# Side-chain replacements in a minibinder against a sigma-70 region 4 protein

The binder covers a largely helical surface of its target, a sigma-70 region 4 subfamily protein from Bacillota. This surface carries many acidic side chains interspersed with nonpolar ones. The binder has 64 residues, arranged as two helices joined by a loop.

Target sequence: MTDDILYRRYLGGDEDSLSALMERHGDKLTLYLDGCLHDLHESEDLMIEVFAYLIAKQPRIRDGGFRAYLYRSARRPTASAPRCGNTTGRAAGLGSC

Starting binder: MSEEERVALAIAKQRRLMRRFSPRMARGKGPYFDEEISPEEMAEVLEKMFRILLKIILKKAEEQ

Modelled complex:
């Protein structure tokens, strides 16, 4: 069953379909985020946050776009922080990473 | 692992989410919405997320 069908079922009231999407994508998204954040617990928490947002706002997602939406959502909160996650010992006016 | 221990794991994950949600929600939103989630909405979302996490954890236990 495709992601789009599962998400549409969830929007129609089938909470089990969202559970299936989280089971399908959750670990992979967590590992992807771990590559960026270098913190597996923080990455899992951010993955959970993305799915919590789906519960809260139930956004429209175009057909074929569910996976891309998940990864974009997870990156957007991370992208609000510095692109390099480790800036040490710097005074104002030095480069950021 | 007993069912009680698995429920405790789900509660622990929910508590980590609550800690993460408060400060980060004040600064950022999902990429498709500018609106912040109200504290009341956040509490409801975390309850629903707890039910989903519990279901996933219990399902994994049945597969052993």
């Amino acid at each position: 069953m495709t992601d789009d069908i599962l998400y549409r079922r969830y929007l129609g009231g089938d909470e089990d379909s969202l559970s299936a999407l989280m089971e399908r994508h959750g670990d992979k998204l967590t590992l992807y985020l771990d590559g960026c954040l270098h913190d597996l617990h923080e990455s899992e928490d951010l993955m959970i946050e993305v799915f919590a947002y789906l519960i809260a706002k139930q956004p429209r997602i175009r057909d074929g776009g569910f996976r891309a939406y998940l990864y974009r959502s997870a990156r957007r909160p991370t992208a609000s922080a510095p692109r390099c996650g480790n800036t040490t010992g710097r005074a104002a006016g030095l480069g950021s990473c | 692992m007993s069912e009680e221990e698995r429920v405790a794991l789900a509660i622990a994950k929910q508590r980590r989410l609550m800690r993460r949600f408060s400060p980060r929600m004040a600064r950022g939103k999902g990429p498709y919405f500018d609106e912040e989630i109200s504290p009341e909405e956040m509490a409801e979302v975390l309850e629903k997320m707890f039910r989903i996490l519990l279901k996933i954890i219990l399902k994994k236990a049945e597969e052993q």

Every structure and outcome here reflects a computational prediction of the interface, with nothing measured in a laboratory. All replacements are in the binder, and each trial is built on and compared with the running best, initially the starting design.

## Trial 1

The replacements are p.Arg20Glu in the first helix, p.Pro31Val and p.Glu35Gln in the loop, and p.Glu41Arg in the second helix. Arg20 forms salt bridges with target Glu42 and Glu49, and Glu35 with target Lys57; the other two lack stable contacts.

The set is predicted to be neutral and is not kept. Those bridges disappear, but Glu20 hydrogen-bonds to target His41, Val31 meets target Glu49 and Thr78, and Arg41 reaches the target backbone at Ile55 and Ala56. Gains and losses may cancel.

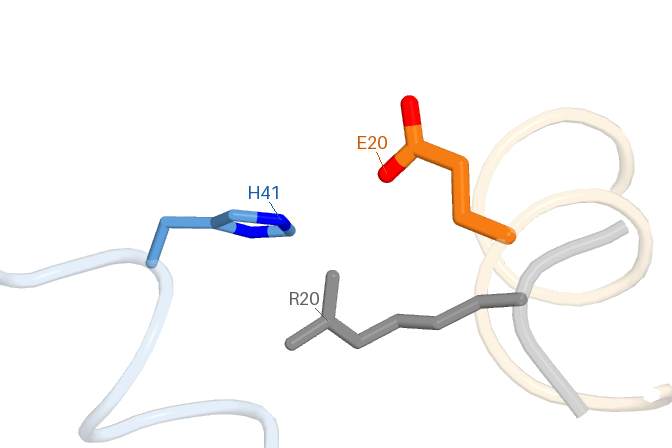
The p.Arg20Glu site near target His41, with the old binder overlaid on the new pose, the old side chain gray, the new one orange and target residues blue. These views use one predicted model apiece and draw its polar contacts as dashes; the discussion ignores those that don't recur across predictions.

## Trial 2

Here p.Pro31Arg replaces the loop proline, which has no persistent target partner.

The computed effect is neutral, so the starting design stays. Arg31 pairs with target Glu42 and lies against target Leu46 and Pro77. Meanwhile binder Arg16 loses its salt bridges to target Glu44 and Asp45, possibly offsetting the gain.

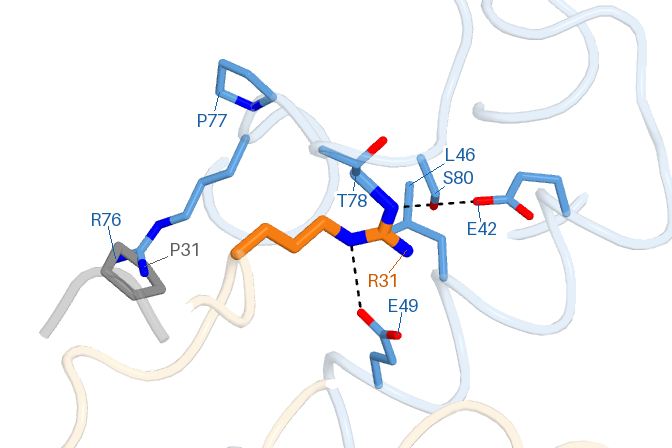
The p.Pro31Arg site near target Glu42, Leu46 and Pro77, with the old binder overlaid on the new pose.

## Trial 3

This trial combines p.Ala12Arg, p.Tyr32Leu, p.Ile52Val and p.Leu53His. Ala12, in the first helix, has no stable contact, and loop Tyr32 grazes target Arg72 and Ser73. In the second helix, Ile52 rests on target Leu18 and Ser19, and Leu53 on target Met22 and Ile48.

The combination is predicted to be beneficial and becomes the running best. The pose shifts, and Leu32 settles against target Glu49, Val50, Tyr53 and Pro77, with a backbone hydrogen bond to Glu49. Val52 adds a backbone hydrogen bond to target Ser19, His53 retains target Met22, and Arg12 remains unengaged. Better loop anchoring is a plausible cause, although no replacement is isolated.

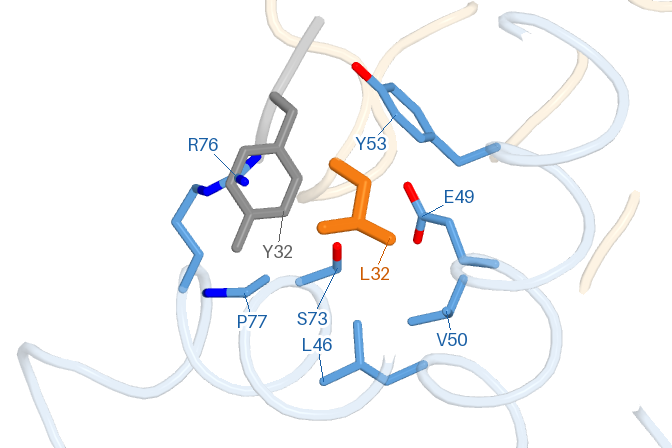
The p.Tyr32Leu site among target Glu49, Val50, Tyr53 and Pro77, with the old binder overlaid on the new pose.

## Trial 4

Next come p.Phe21Ile, p.Val45Lys and p.Val52Phe. Phe21, in the first helix, covers target Asp45, Ile48 and Glu49. In the second, Val45 touches target Ala52, Ile55 and Ala56, and Val52 touches target Leu18 and Ser19.

Together they are computed to be strongly unfavorable and are discarded. No reliable binding pose emerges. Charge on a nonpolar patch, added bulk or the missing ring at position 21 could each contribute.

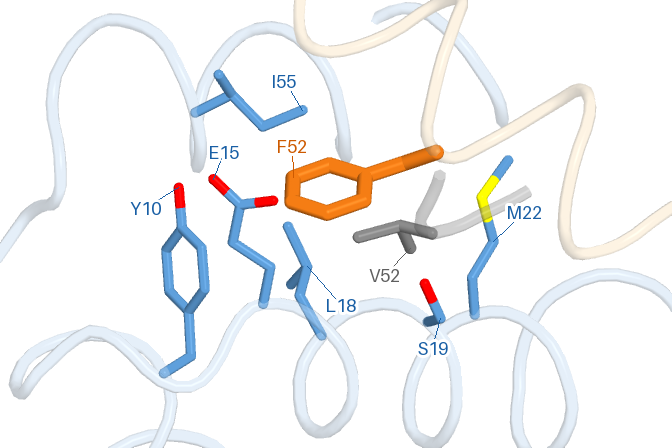
The p.Val52Phe site with target Glu15, Leu18, Ser19, Met22 and Ile55.

## Trial 5

The replacement p.Ile56Val shortens a second-helix side chain lying against target Ser19, Met22 and Glu23.

It is predicted to be beneficial and is carried forward. Val56 keeps the same partners, while binder Val52 gains target Met22 and binder His53 gains target Ile48, although binder Met49 loses some packing. Removing a methyl group may let the helix sit more snugly.

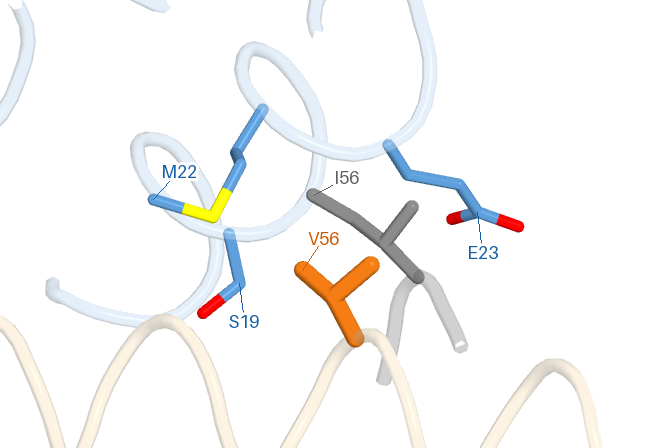
The p.Ile56Val site with target Ser19, Met22 and Glu23.

## Trial 6

This trial introduces p.Arg24Gln, p.Phe33Leu, p.Val45Ala and p.Lys60Leu. Arg24, in the first helix, skims the acidic patch around target Asp45, and loop Phe33 contacts target Glu49, Ala52, Tyr53 and Ala56. Val45 sits on target Ala52, Ile55 and Ala56, while Lys60, in the second helix, pairs with target Asp27.

The set is predicted to be strongly deleterious and is dropped. The complex cannot be modelled with confidence. Shrinking nonpolar side chains while removing positive charges probably costs both packing and electrostatic attraction.

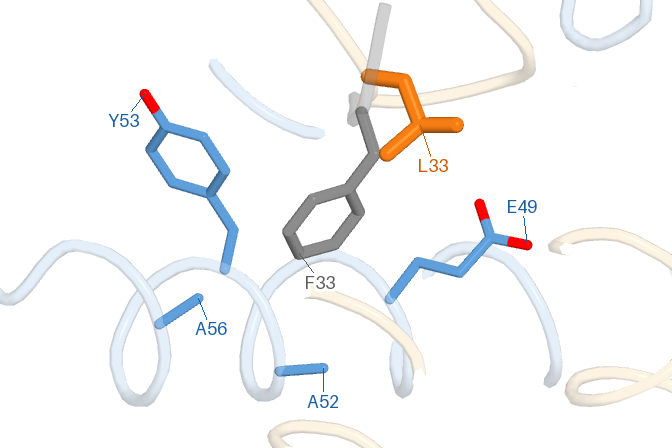
The p.Phe33Leu site with target Glu49, Ala52, Tyr53 and Ala56.

## Trial 7

The replacements are p.Leu17Glu, p.Lys48Phe and p.His53Leu. Leu17, in the first helix, touches target Glu44 and Ile48. In the second, Lys48 leans on target Ile55, and His53 on target Met22 and Ile48.

The computed outcome is strongly unfavorable, leaving the running best unchanged. The binder has no dependable placement. Repulsion between Glu17 and target Glu44 is one possibility, but the replacements cannot be separated.

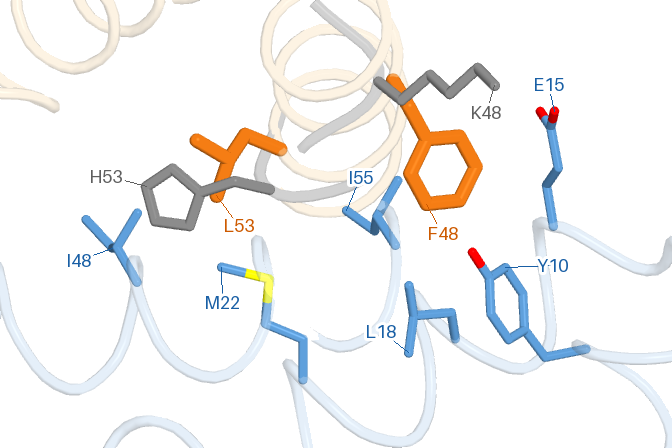
The p.Lys48Phe and p.His53Leu sites with target Leu18, Met22, Ile48 and Ile55.

## Trial 8

The replacement p.Pro31Arg returns, in a loop where Pro31 now touches target Glu49 and Pro77.

This time it is predicted to be beneficial and is adopted. Arg31 forms a salt bridge with target Glu42, lies along target Leu46 and makes a backbone hydrogen bond to target Glu49. The contrast with trial 2 suggests that context matters: binder Arg16 has already lost its bridges, and Leu32 may help position the loop.

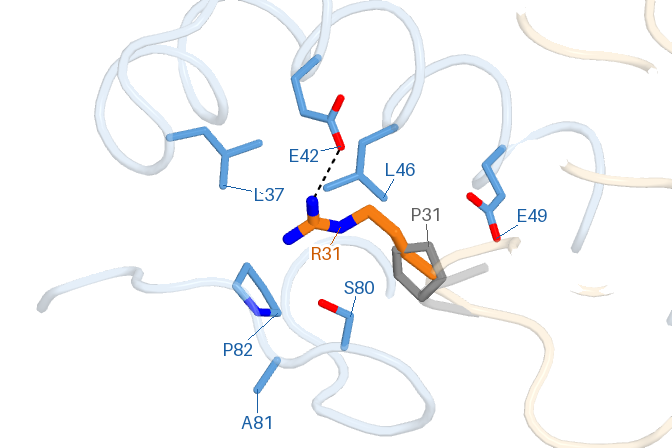
The p.Pro31Arg site with target Glu42, Leu46 and Glu49.

## Trial 9

With p.Val56Asn, an amide replaces the valine that rests on target Ser19, Met22 and Glu23.

This is computed to be strongly unfavorable, so valine stays. Asn56 hydrogen-bonds to target Ser19 but leaves target Met22. The pose shifts, and binder Phe21 loses target Asp45 and Ile48. Isoleucine and valine both reach Met22, suggesting that nonpolar contact here is worth more than a hydrogen bond.

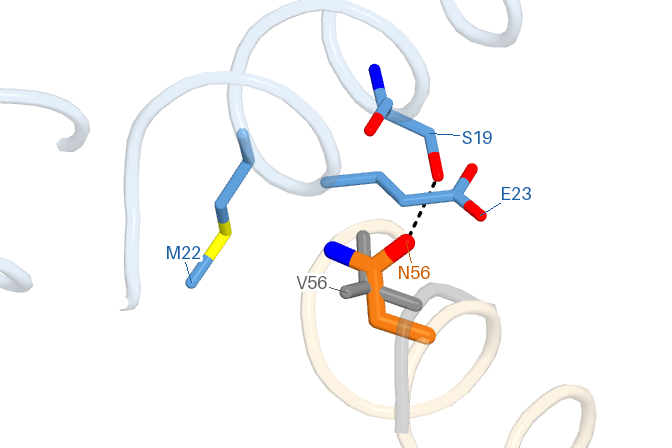
The p.Val56Asn site with target Ser19, Met22 and Glu23.

## Trial 10

Now p.Val52Phe is tested alone. Val52 fits among target Glu15, Leu18, Ser19 and Met22, with a backbone hydrogen bond to Ser19.

A strongly deleterious effect is predicted, and the replacement is rejected. Phe52 keeps the hydrogen bond and reaches target Ile55, but no longer packs against target Ser19 or Met22. Binder Arg51 and Lys55 also lose packing on target Glu15 and Asp16. The ring is probably too bulky for this site.

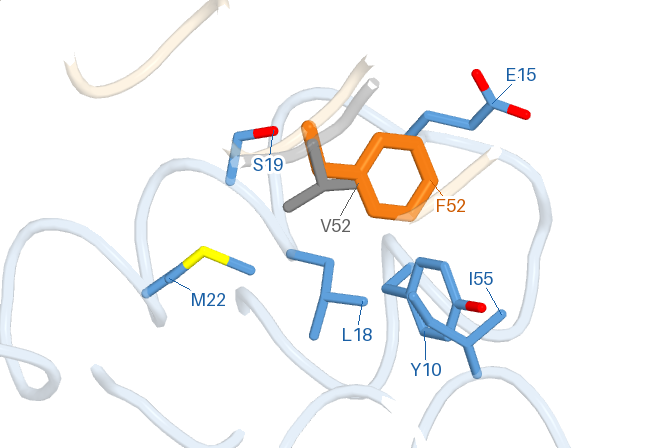
The p.Val52Phe site with target Glu15, Leu18, Ser19, Met22 and Ile55.

## Trial 11

This trial joins p.Arg20Ser, p.Met25Asp, p.Asp34Val and p.Val52Glu. Arg20 pairs with target Asp45, first-helix Met25 lies on target Glu49, and loop Asp34 brushes target Thr78. Val52 occupies its site beside target Leu18 and Met22.

The group is computed to be strongly unfavorable and is set aside. Its pose is too uncertain to assign contacts. Removing an arginine and placing carboxylates near target Glu49 and Glu15 probably clashes with this acidic surface.

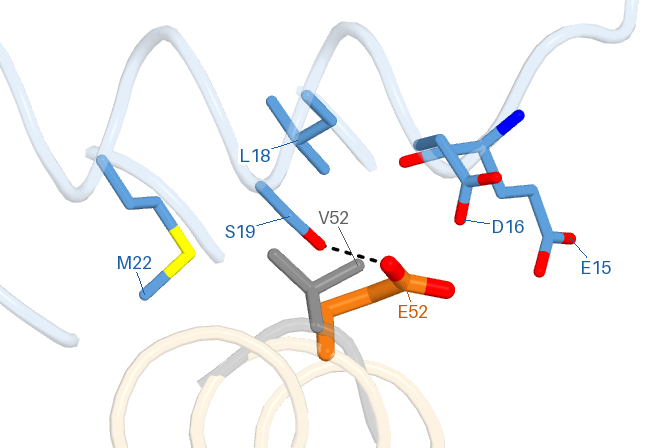
The p.Val52Glu site with target Glu15, Asp16, Leu18, Ser19 and Met22.

## Trial 12

The replacement p.Met25Leu puts a branched side chain where methionine lies against target Glu49.

Though chemically conservative, it is predicted to be strongly deleterious and is not retained. Leu25 still touches target Glu49. Farther away, binder Arg51 and Val52 lose some packing while binder Lys13 and Met49 gain contacts. These changes do not readily explain so large an effect.

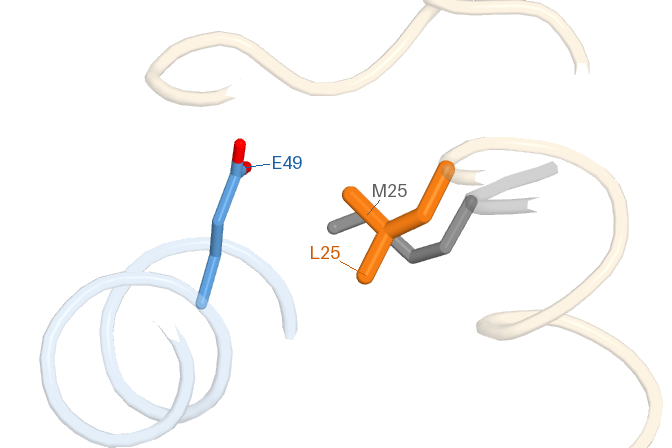
The p.Met25Leu site with target Glu49.

## Trial 13

The replacements are p.Met25Ile, p.Glu35Asp, p.Ile37His and p.Glu63Arg. Met25 touches target Glu49; in the loop, Glu35 pairs with target Lys57 and Ile37 grazes target Ala56. Glu63, near the binder's C terminus, sits close to the like-charged target Glu23.

The set is computed to be unfavorable, and the running best stands. Ile25 keeps its partner, Asp35 and Arg63 have none, and His37 and binder Glu36 now engage target Lys57. Taken with trial 12, this may indicate that position 25 prefers a flexible, unbranched chain, though the other replacements could be responsible.

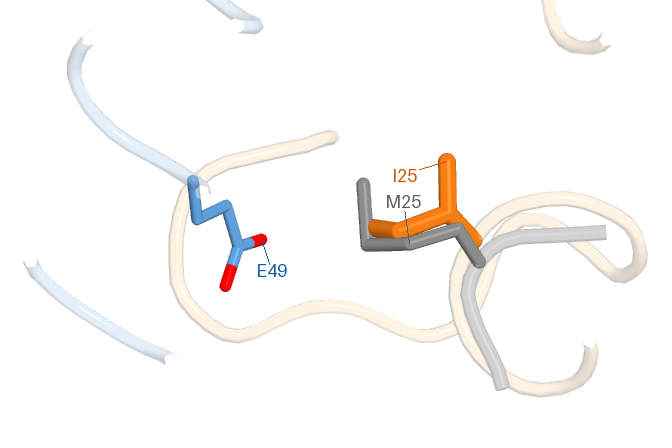
The p.Met25Ile site with target Glu49.

## Trial 14

Here p.Arg20Ser accompanies p.Leu32Ala, p.Glu35Gln and p.Val52Tyr. Arg20 and Glu35 form salt bridges with target Asp45 and Lys57, respectively. Leu32 contacts target Leu46, Glu49 and Val50, and Val52 contacts target Glu15, Leu18, Ser19 and Met22.

The combination is predicted to be strongly deleterious and is discarded. Both bridges vanish, Gln35 turns to target Tyr53, and Ala32 reaches only target Glu49. Tyr52, like phenylalanine, trades target Met22 for Ile55. Weaker loop packing and excess bulk at position 52 are both plausible causes.

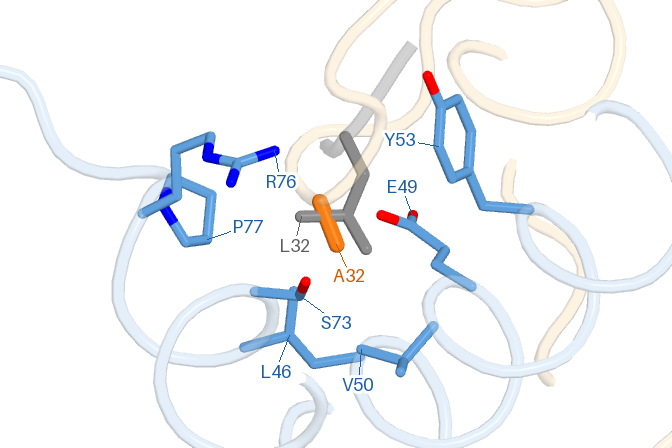
The p.Leu32Ala site with target Leu46, Glu49, Val50 and Tyr53.

## Trial 15

The replacement p.Arg24Lys exchanges one basic residue for another where arginine pairs with target Glu42 and Asp45.

It is computed to be favorable and joins the running best. Lys24 preserves both salt bridges, and binder Arg20 gains packing against target Asp45. The slimmer lysine may leave its neighbor more room, but the contacts offer only a thin explanation.

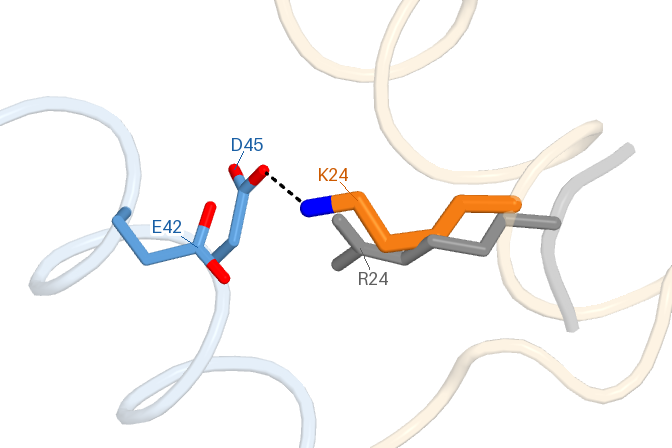
The p.Arg24Lys site with target Glu42 and Asp45.

## Trial 16

The replacements p.Arg31Pro, p.Leu32Tyr, p.Val52Ile and p.His53Leu restore starting residues. Arg31 pairs with target Glu42, and Leu32 contacts target Leu46, Glu49, Val50 and Tyr53. Val52 and His53 both touch target Met22, along with target Leu18 and Ile48, respectively.

The reversion is predicted to be strongly deleterious and is not kept. Pro31 disengages, Tyr32 loses target Leu46 and Val50, and Ile52 leaves target Met22, while Leu53 keeps the same partners. The loop's looser hold probably contributes, consistent with trial 8.

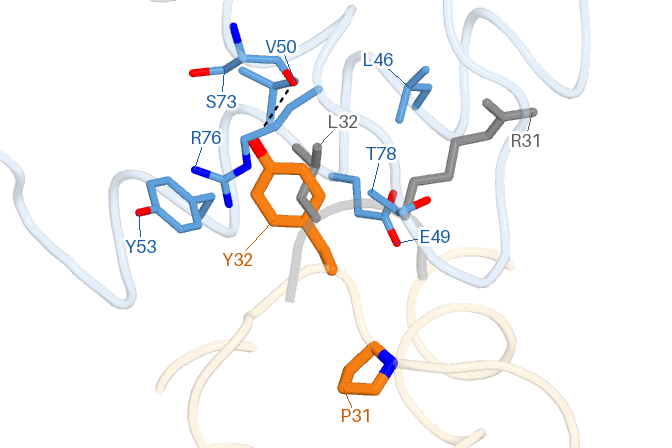
The p.Leu32Tyr and p.Arg31Pro sites with target Leu46, Glu49, Val50, Tyr53 and Ser73.

## Trial 17

This trial combines p.Glu36Pro in the loop with p.Met49Leu and p.Leu58Ile in the second helix. Only Met49 has stable contacts, with target Ile48, Ala52 and Ile55.

The set is predicted to be beneficial and is carried forward. Leu49 adds target Phe51, and binder Arg31 and Leu32 reach target Pro77, although binder Leu17 and Arg20 lose some packing. Pro36 and Ile58 remain unengaged. Leucine may fill the nonpolar patch better, or proline may stiffen the loop; neither is tested alone.

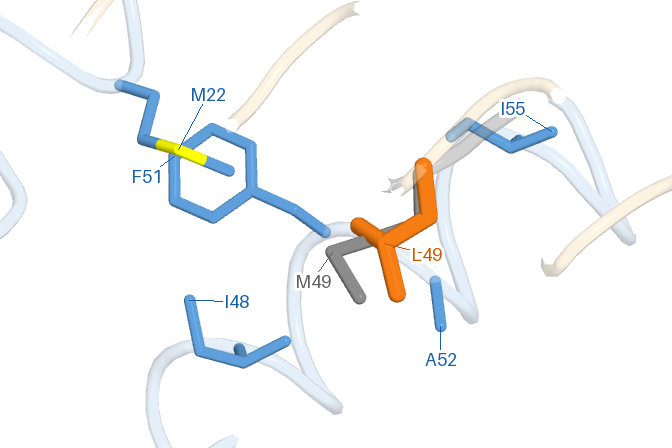
The p.Met49Leu site with target Met22, Ile48, Phe51, Ala52 and Ile55.

## The resulting design

The overall best design, from trial 17, accumulates the replacements of trials 3, 5, 8, 15 and 17. It is computed to be far more favorable than the start, and its interface is predicted with confidence.

Final binder: MSEEERVALAIRKQRRLMRRFSPKMARGKGRLFDEPISPEEMAEVLEKLFRVHLKVIIKKAEEQ

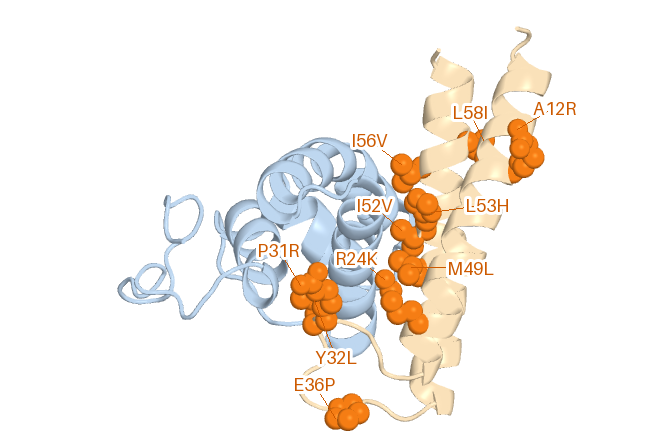
The whole final complex, with the target pale blue, the binder pale orange and side chains that differ from the start as orange spheres.

## What the predictions favor

The predictions favor a nonpolar center bordered by positive charges. On the binder's second helix, Val45 and Leu49 cover the patch around target Ala52 and Ile55, while Val52, His53 and Val56 surround target Met22. Compact nonpolar side chains suit positions 52 and 56. Binder Arg51, Lys55, Lys59 and Lys60 pair with target Glu15, Asp16, Glu23 and Asp27, respectively, though none is tested alone.

In the binder's loop, Arg31 reaches target Glu42, with a benefit that depends on context, while Leu32 and Phe33 supply nonpolar packing around target Glu49 and Tyr53. On the first helix, Phe21 covers target Ile48, Met25 rests on target Glu49, and Arg20 and Lys24 pair with target Asp45, lysine being preferred to arginine at position 24.

The clearest replacements to avoid in the binder are an aromatic ring at position 52, asparagine at 56 and leucine at 25. Combined trials also argue, less directly, against adding acidic residues opposite the target's carboxylates or shrinking the nonpolar side chains at positions 21, 32, 33 and 45.